# Minibinder design against a bacterial ATPase

The target is a bacterial ATPase, possibly a single domain of it.

Target sequence: MKNLRNTEKSKKRASKFLKENTPFKRKVETYTFDFNFPTEEVFKQFCPSREEDWIEGWTADLIYTSTGYVESDCIFTTPASNILGPGLWIFTDLIPNQKVEVIRIIENSVVVHFRIELEDRGNNTCTGTWNLKFTAINEMGNEMVKSLPESNPMLMKIIEGLEYFLENGKVLKLS

Starting binder: KMLSPFDAIMLPAMRNFLARRAAEGDREALRRLRELVRDYPEQKRYIDEYMESPEYRRLRRRR

A model of the two together, with the target as the first chain:
């Protein structure tokens, strides 16, 4: 006969976790963009190595990649900015021309799951969807997640820079 | 300075976080906020708007 006490202990532990674990926040944000370029051309640009070609001043340091570019399980770092400390970028899943997922930890306080998905619309166009999950792992993280704005125009500016590059082969300069 | 797409998403969150902490008297947050504005001058208007908000005034009163 199965040991029913072990099964009950597991259920009680999970129930206790749910009752007690209310203080850490998660915010989910979704953004959708249309591109006048095929998925293949848009997708390859979501890569720290290639972003050096279209983001002025961007630098990425290769830690591990078998191709020199983004791939499943690759790791890149970025220098600290005055906004965020040094970036550790862990690319966890990649389906060519369709999906990339990356994790970044912010100030040892917020875990960010980025999912970028592209869907072909035909006629050399596609639609991109960014899904971001900001999850606090401590009280400082709760304050950071609480501080996220309801809307964020900065992603739109970056996407404008990508479209400019795809159209012109040049970096969109902001200054 | 240019930001990666991922950092650009975080810019408003970090700006707001630092502004809130600075309003509460955190001097390191104030220092970082000043550096943020120096590097990204276009962000100053959002900070000015926050400084006129009811939340900012409440936090300043508690200092």
């Amino acid at each position: 006969m199965k040991n029913l006490r072990n099964t009950e202990k597991s259920k009680k532990r999970a129930s206790k976790f749910l009752k007690e674990n209310t203080p850490f926040k998660r915010k989910v944000e979704t953004y959708t963009f249309d591109f006048n370029f095929p998925t293949e051309e848009v997708f390859k640009q979501f890569c720290p190595s290639r972003e050096e070609d279209w983001i002025e001043g961007w630098t990425a340091d290769l830690i591990y990649t078998s191709t020199g570019y983004v791939e499943s399980d690759c790791i890149f770092t970025t220098p600290a900015s005055n906004i965020l400390g040094p970036g550790l970028w862990i690319f966890t899943d990649l389906i060519p021309n369709q999906k990339v997922e990356v994790i970044r930890i912010i100030e040892n306080s917020v875990v960010v799951h980025f999912r970028i998905e592209l869907e072909d619309r035909g006629n050399n166009t596609c639609t991109g969807t960014w899904n971001l999950k900001f999850t606090a792992i401590n009280e400082m993280g709760n304050e950071m997640v609480k501080s996220l704005p309801e809307s964020n125009p900065m992603l739109m500016k970056i996407i404008e820079g990508l479209e400019y590059f795809l159209e012109n082969g040049k970096v969109l300069k902001l200054s | 300075k240019m930001l990666s797409p991922f950092d650009a998403i975080m810019l408003p969150a970090m700006r707001n976080f630092l502004a809130r902490r600075a309003a509460e008297g955190d001097r390191e947050a104030l220092r970082r906020l000043r550096e943020l504005v120096r590097d990204y001058p276009e962000q100053k208007r959002y900070i000015d708007e926050y400084m006129e908000s009811p939340e900012y005034r409440r936090l300043r009163r508690r200092r």

All structures and effects on binding here are computed from predictions of the interface, not measured.

## P12F

P12F is predicted to weaken binding sharply. In the reference (the best design so far), Pro12 of the binder's first helix rests against target Pro149 and Asn152. The variant cannot be placed with confidence, perhaps because a phenyl ring needs more room than this spot offers.

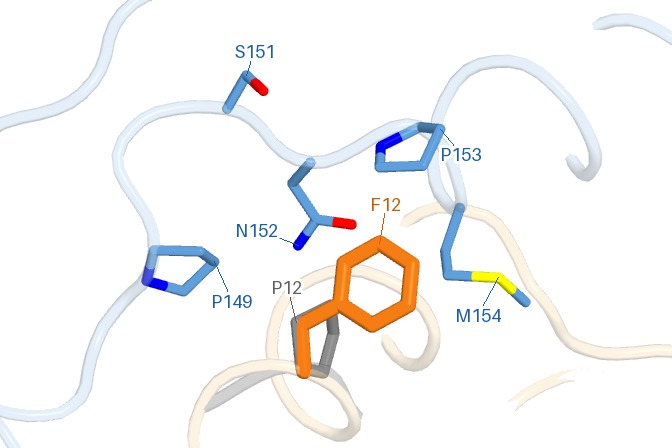
P12F overlaid on the reference pose near target Pro149 and Asn152, with the old side chain gray, the new one orange and target residues blue. Each close-up shows one of several predicted models, with close polar atoms joined by dashes; some don't hold up in repeat predictions, and the text doesn't count them.

## I9K, L11Q and R20L

Together, I9K, L11Q and R20L give a large predicted loss. Binder Ile9 sits among target Phe114, Leu132, Phe134 and Leu155, Leu11 meets target Ile83 and Met154, and Arg20 lies near the like-charged target Lys146. No reliable pose emerges. Burying lysine's charge may be costly, but no mutation is isolated.

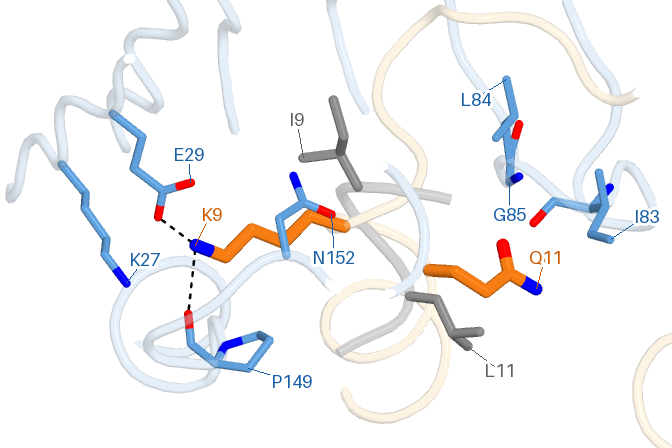
I9K and L11Q, with target Lys27, Glu29, Ile83 and Asn152.

## F6M

F6M leaves the modelled interaction about level. Like Phe6, binder Met6 touches target Trp89 and Phe114, and it also reaches Arg104 and Val112. A flexible hydrophobic chain can apparently stand in for the ring.

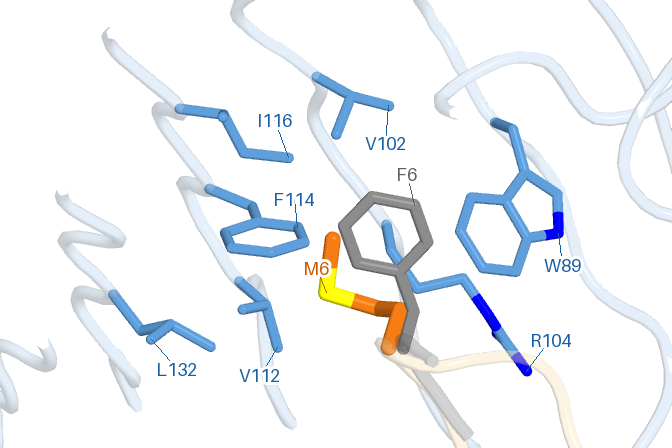
F6M, with target Trp89, Arg104, Val112 and Phe114.

## S4T, F6I and E35A

With S4T, F6I and E35A, predicted binding hardly changes. Binder Thr4 keeps serine's contact with target Trp58 and adds Trp89, while Ile6 finds the same partners as methionine. Position 35, in the binder's second helix, has no lasting target contact either way.

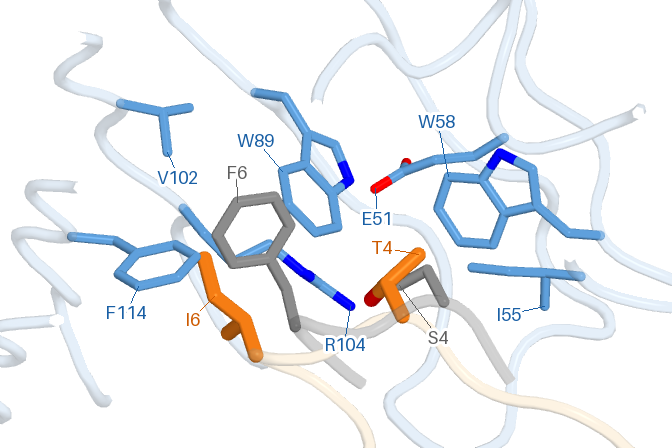
F6I and S4T, with target Trp58, Trp89, Arg104 and Phe114.

## A8V, L11Y and N16D

The variant carrying A8V, L11Y and N16D comes out behind in the prediction. In the reference, binder Ala8 and Leu11 both touch target Met154, and Asn16 hydrogen-bonds to the backbone of target Ser147. Aspartate lacks asparagine's side-chain donor, but without a dependable pose the cause stays open.

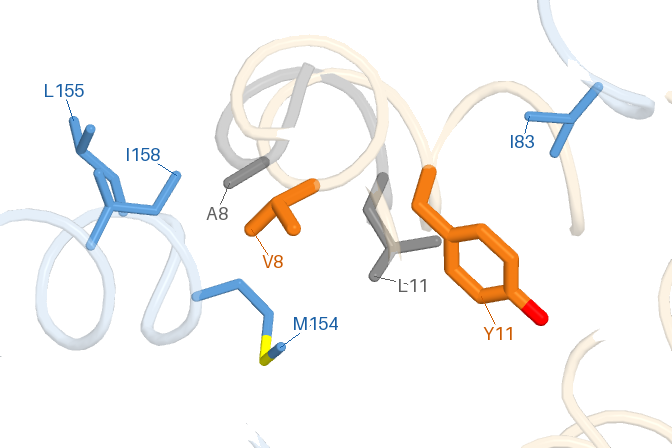
A8V and L11Y, with target Ile83, Met154, Leu155 and Ile158.

## F6L, D7R and M14S

The modelled interaction gets much weaker with F6L, D7R and M14S, and no pose is convincing. D7R reverses the charge that forms a salt bridge with target Arg104. M14S removes a hydrophobic chain from target Ile83, Leu84 and Met144. Either seems a likelier cause than F6L, since similar side chains are tolerated at binder position 6.

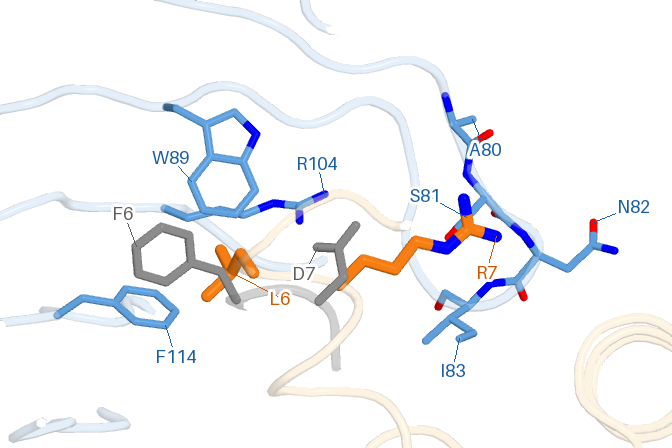
F6L and D7R overlaid on the reference pose, with target Ile83, Trp89, Arg104 and Phe114.

## F6H

F6H brings a large predicted gain and becomes the reference. Binder His6 trades phenylalanine's contacts with target Trp89 and Phe114 for hydrogen bonds to target Thr78 and the backbones of Pro79 and Gly85, while its own backbone bonds to Arg104. In this pose, the polar ring's new partners may outweigh the loss of binder Asp7's salt bridge.

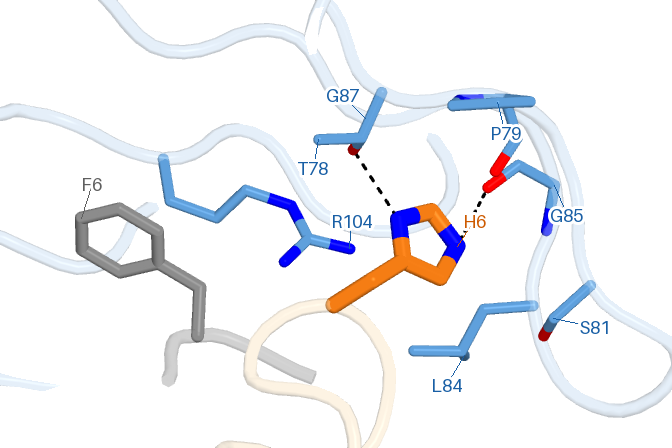
F6H, with the old binder overlaid on the new pose near target Thr78, Pro79, Gly85 and Arg104.

## A8L, N16E and E42D

A8L, N16E and E42D are predicted to weaken binding greatly. Binder Leu8 touches target Met154 but loses Ala8's backbone hydrogen bond to target Asn152. Glu16 stays beside target Ser147 without asparagine's hydrogen bond, and position 42 remains off the interface. The binder also shifts, so the loss cannot be traced to one mutation.

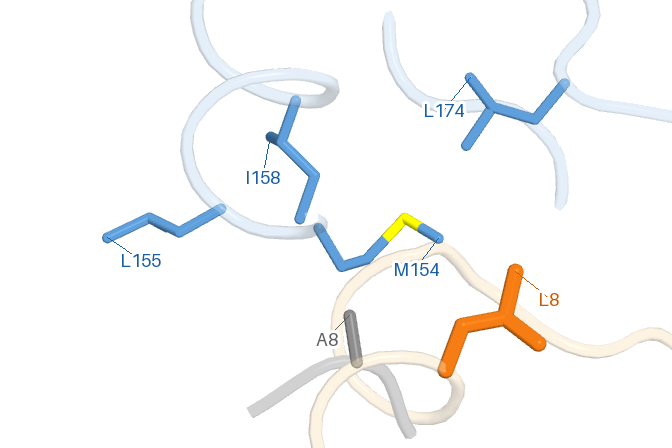
A8L, with target Met154, Leu155, Ile158 and Leu174.

## A8F, I9Y and N16Y

A8F, I9Y and N16Y come out far ahead in the prediction, and all are carried into the new reference. As the pose shifts, binder Phe8 lies against target Asn152, Pro153 and Met154. Tyr9 leaves isoleucine's partners Trp89 and Phe114, keeps Phe134, and hydrogen-bonds to target Lys27, Glu29 and the Pro149 backbone. Tyr16 moves from target Ser147 to Met140 and Glu143.

Tyrosine's ring and hydroxyl plausibly suit the mixed polar and hydrophobic surface around binder position 9, though the gain belongs to the set.

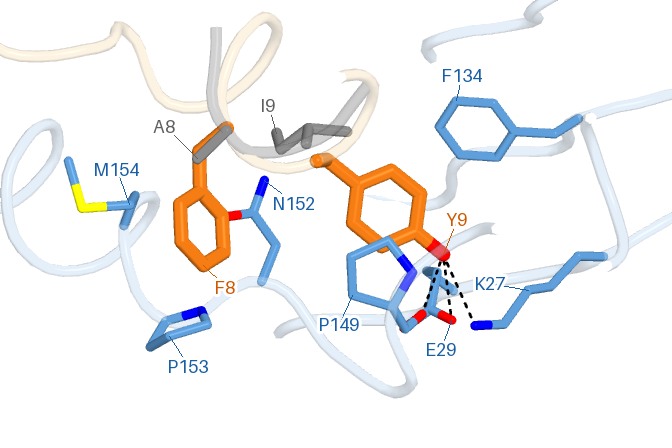
I9Y and A8F, with the old binder overlaid on the new pose near target Lys27, Glu29, Phe134 and Met154.

## R32K

R32K gives a large predicted loss. Arg32, in the binder's second helix, forms a salt bridge with target Glu107, whereas Lys32 holds no consistent contact and the binder sits differently. Charge alone seems insufficient, and arginine's reach and broad guanidinium group probably matter.

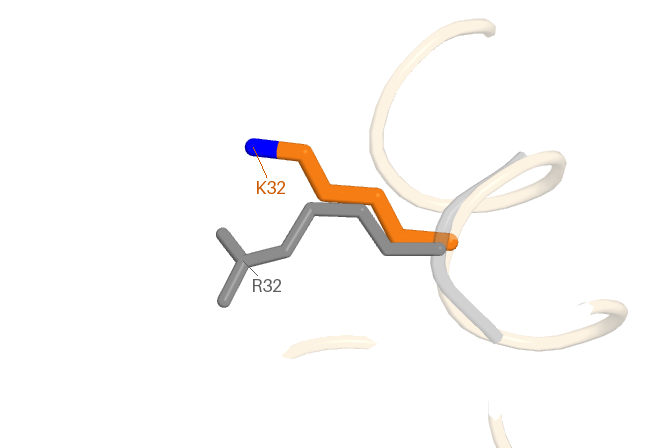
R32K, with the old binder overlaid on the new pose and no target residue near enough to draw.

## P5I, Y9I and L36I

The combination of P5I, Y9I and L36I falls far behind in the prediction. Binder Ile5 loses proline's backbone hydrogen bond to target Asn152 and turns toward Phe46 and Trp130. Ile9 returns to target Phe114 and Leu132, giving up tyrosine's hydrogen bonds, while Ile36 keeps target Ile83 and adds Leu84. The pose shifts, and the new hydrophobic contacts apparently fail to replace the polar ones.

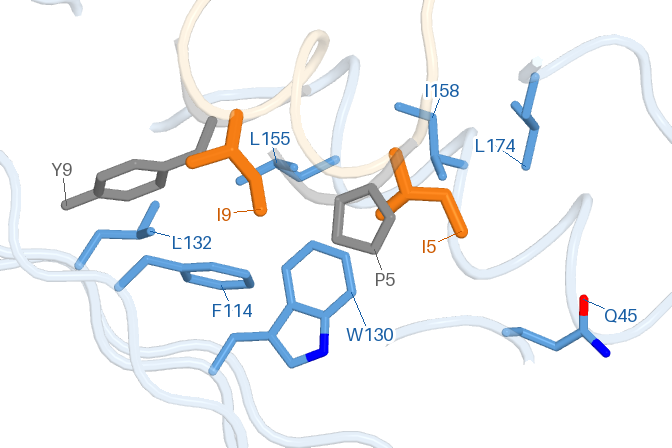
Y9I and P5I, with the old binder overlaid on the new pose near target Phe114, Trp130, Leu132 and Ile158.

## P5Y, Y16H and Y40Q

With P5Y, Y16H and Y40Q, the modelled interaction gets far weaker and the binder shifts. Its Tyr5 retains only Met154 of proline's target partners, and His16 loses target Met140 and Glu143. In a binder loop, Gln40 merely grazes target Ala80, where Tyr40 hydrogen-bonds to Asn82 and touches Ile83. Any of these losses could contribute.

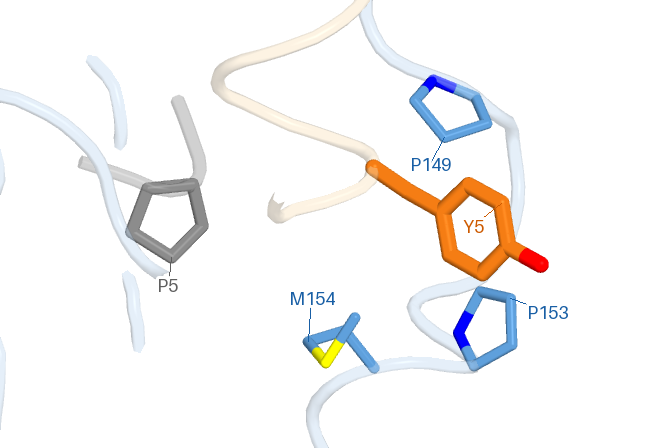
P5Y, with the old binder overlaid on the new pose near target Pro149, Pro153 and Met154.

## K1V

K1V is a predicted loss. At the binder's N-terminus, Val1 makes fuller contact with target Asn82 than lysine does. However, binder Pro5 loses target Asn152 and Leu155, and His6 loses target Leu84, so the cost may be indirect.

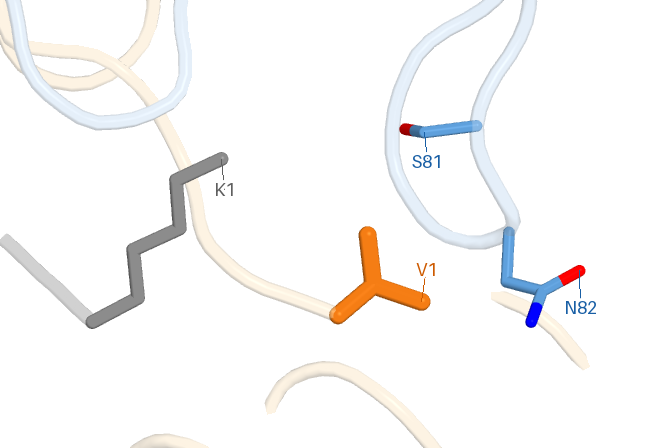
K1V, with the old binder overlaid on the new pose near target Ser81 and Asn82.

## H6F

H6F leaves predicted binding about the same, and the reference keeps histidine. In the current pose, binder His6 touches target Leu84, Trp89 and Arg104 without its earlier hydrogen bonds. Phe6 keeps Leu84 and reaches target Ile106, Val112, Phe114 and Phe134. Histidine's advantage therefore seems to depend on the pose.

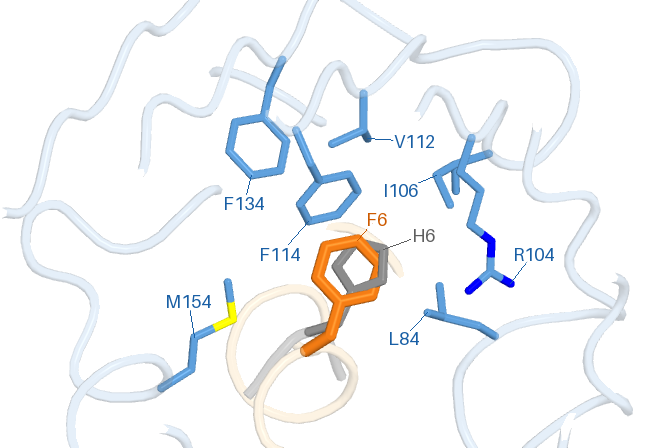
H6F, with target Leu84, Ile106, Val112, Phe114 and Phe134.

## R20M

Predicted binding weakens sharply with R20M, and the binder has no trustworthy placement. Its Arg20 now forms a salt bridge with target Glu139 and leans on Met140. Methionine can offer hydrophobic contact but no charge, which suggests the salt bridge matters.

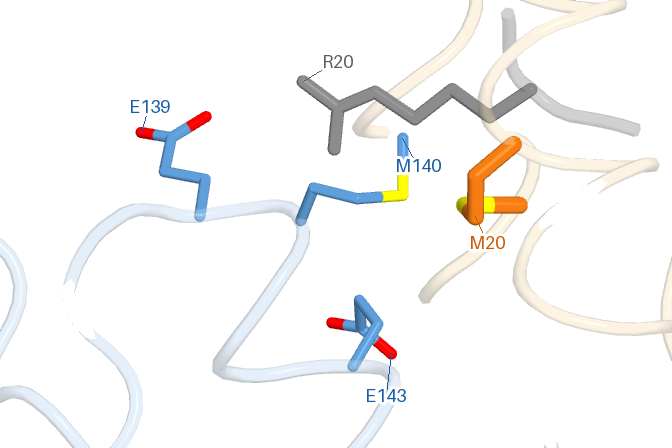
R20M, with target Glu139, Met140 and Glu143.

## L11I, F17Y and Y40L

L11I, F17Y and Y40L come out far behind in the prediction. Binder Ile11 loses target Ile83, and Tyr17 keeps target Met140 but exchanges Glu107 and Met144 for Glu139. Leu40, unable to hydrogen-bond through its side chain, moves from target Asn82 and Ile83 to Ala80 and Ser81. The pose shifts too, leaving each mutation's share unclear.

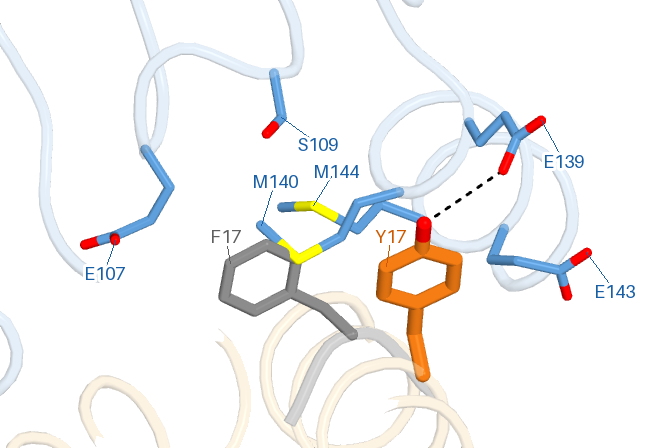
F17Y, with target Glu107, Glu139, Met140 and Met144.

## Final design

The best design carries F6H, A8F, I9Y and N16Y. It has a confidently modelled interface and is predicted to bind much more strongly than the start.

Final binder: KMLSPHDFYMLPAMRYFLARRAAEGDREALRRLRELVRDYPEQKRYIDEYMESPEYRRLRRRR

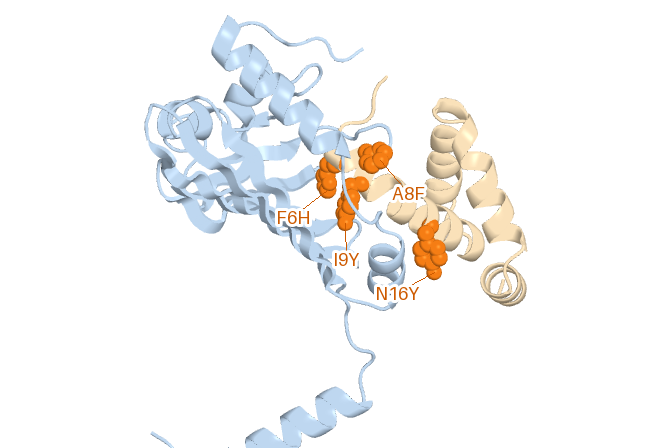
The final complex, with the target pale blue, the binder pale orange and side chains that differ from the start as orange spheres.

## What the target wants

The predictions favor an interface carried mainly by the binder's first helix. Phe8, Tyr9 and Tyr16 are favored as a set, with Tyr9 hydrogen-bonding to target Lys27 and Glu29. Hydrophobic binder residues at 10, 11, 14 and 36 cover target Ile83 and Leu84, while Phe17 meets target Met140 and Met144. Binder position 6 accepts histidine or several hydrophobic side chains, depending on context.

Single mutations support keeping binder Arg20 opposite target Glu139, Arg32 opposite target Glu107, and Lys1, and avoiding a bulky ring in place of Pro12. Replacing binder Pro5, Leu11 or Tyr40, or putting an acid at position 16, is also disfavored in the predictions, though that evidence comes only from combined mutations.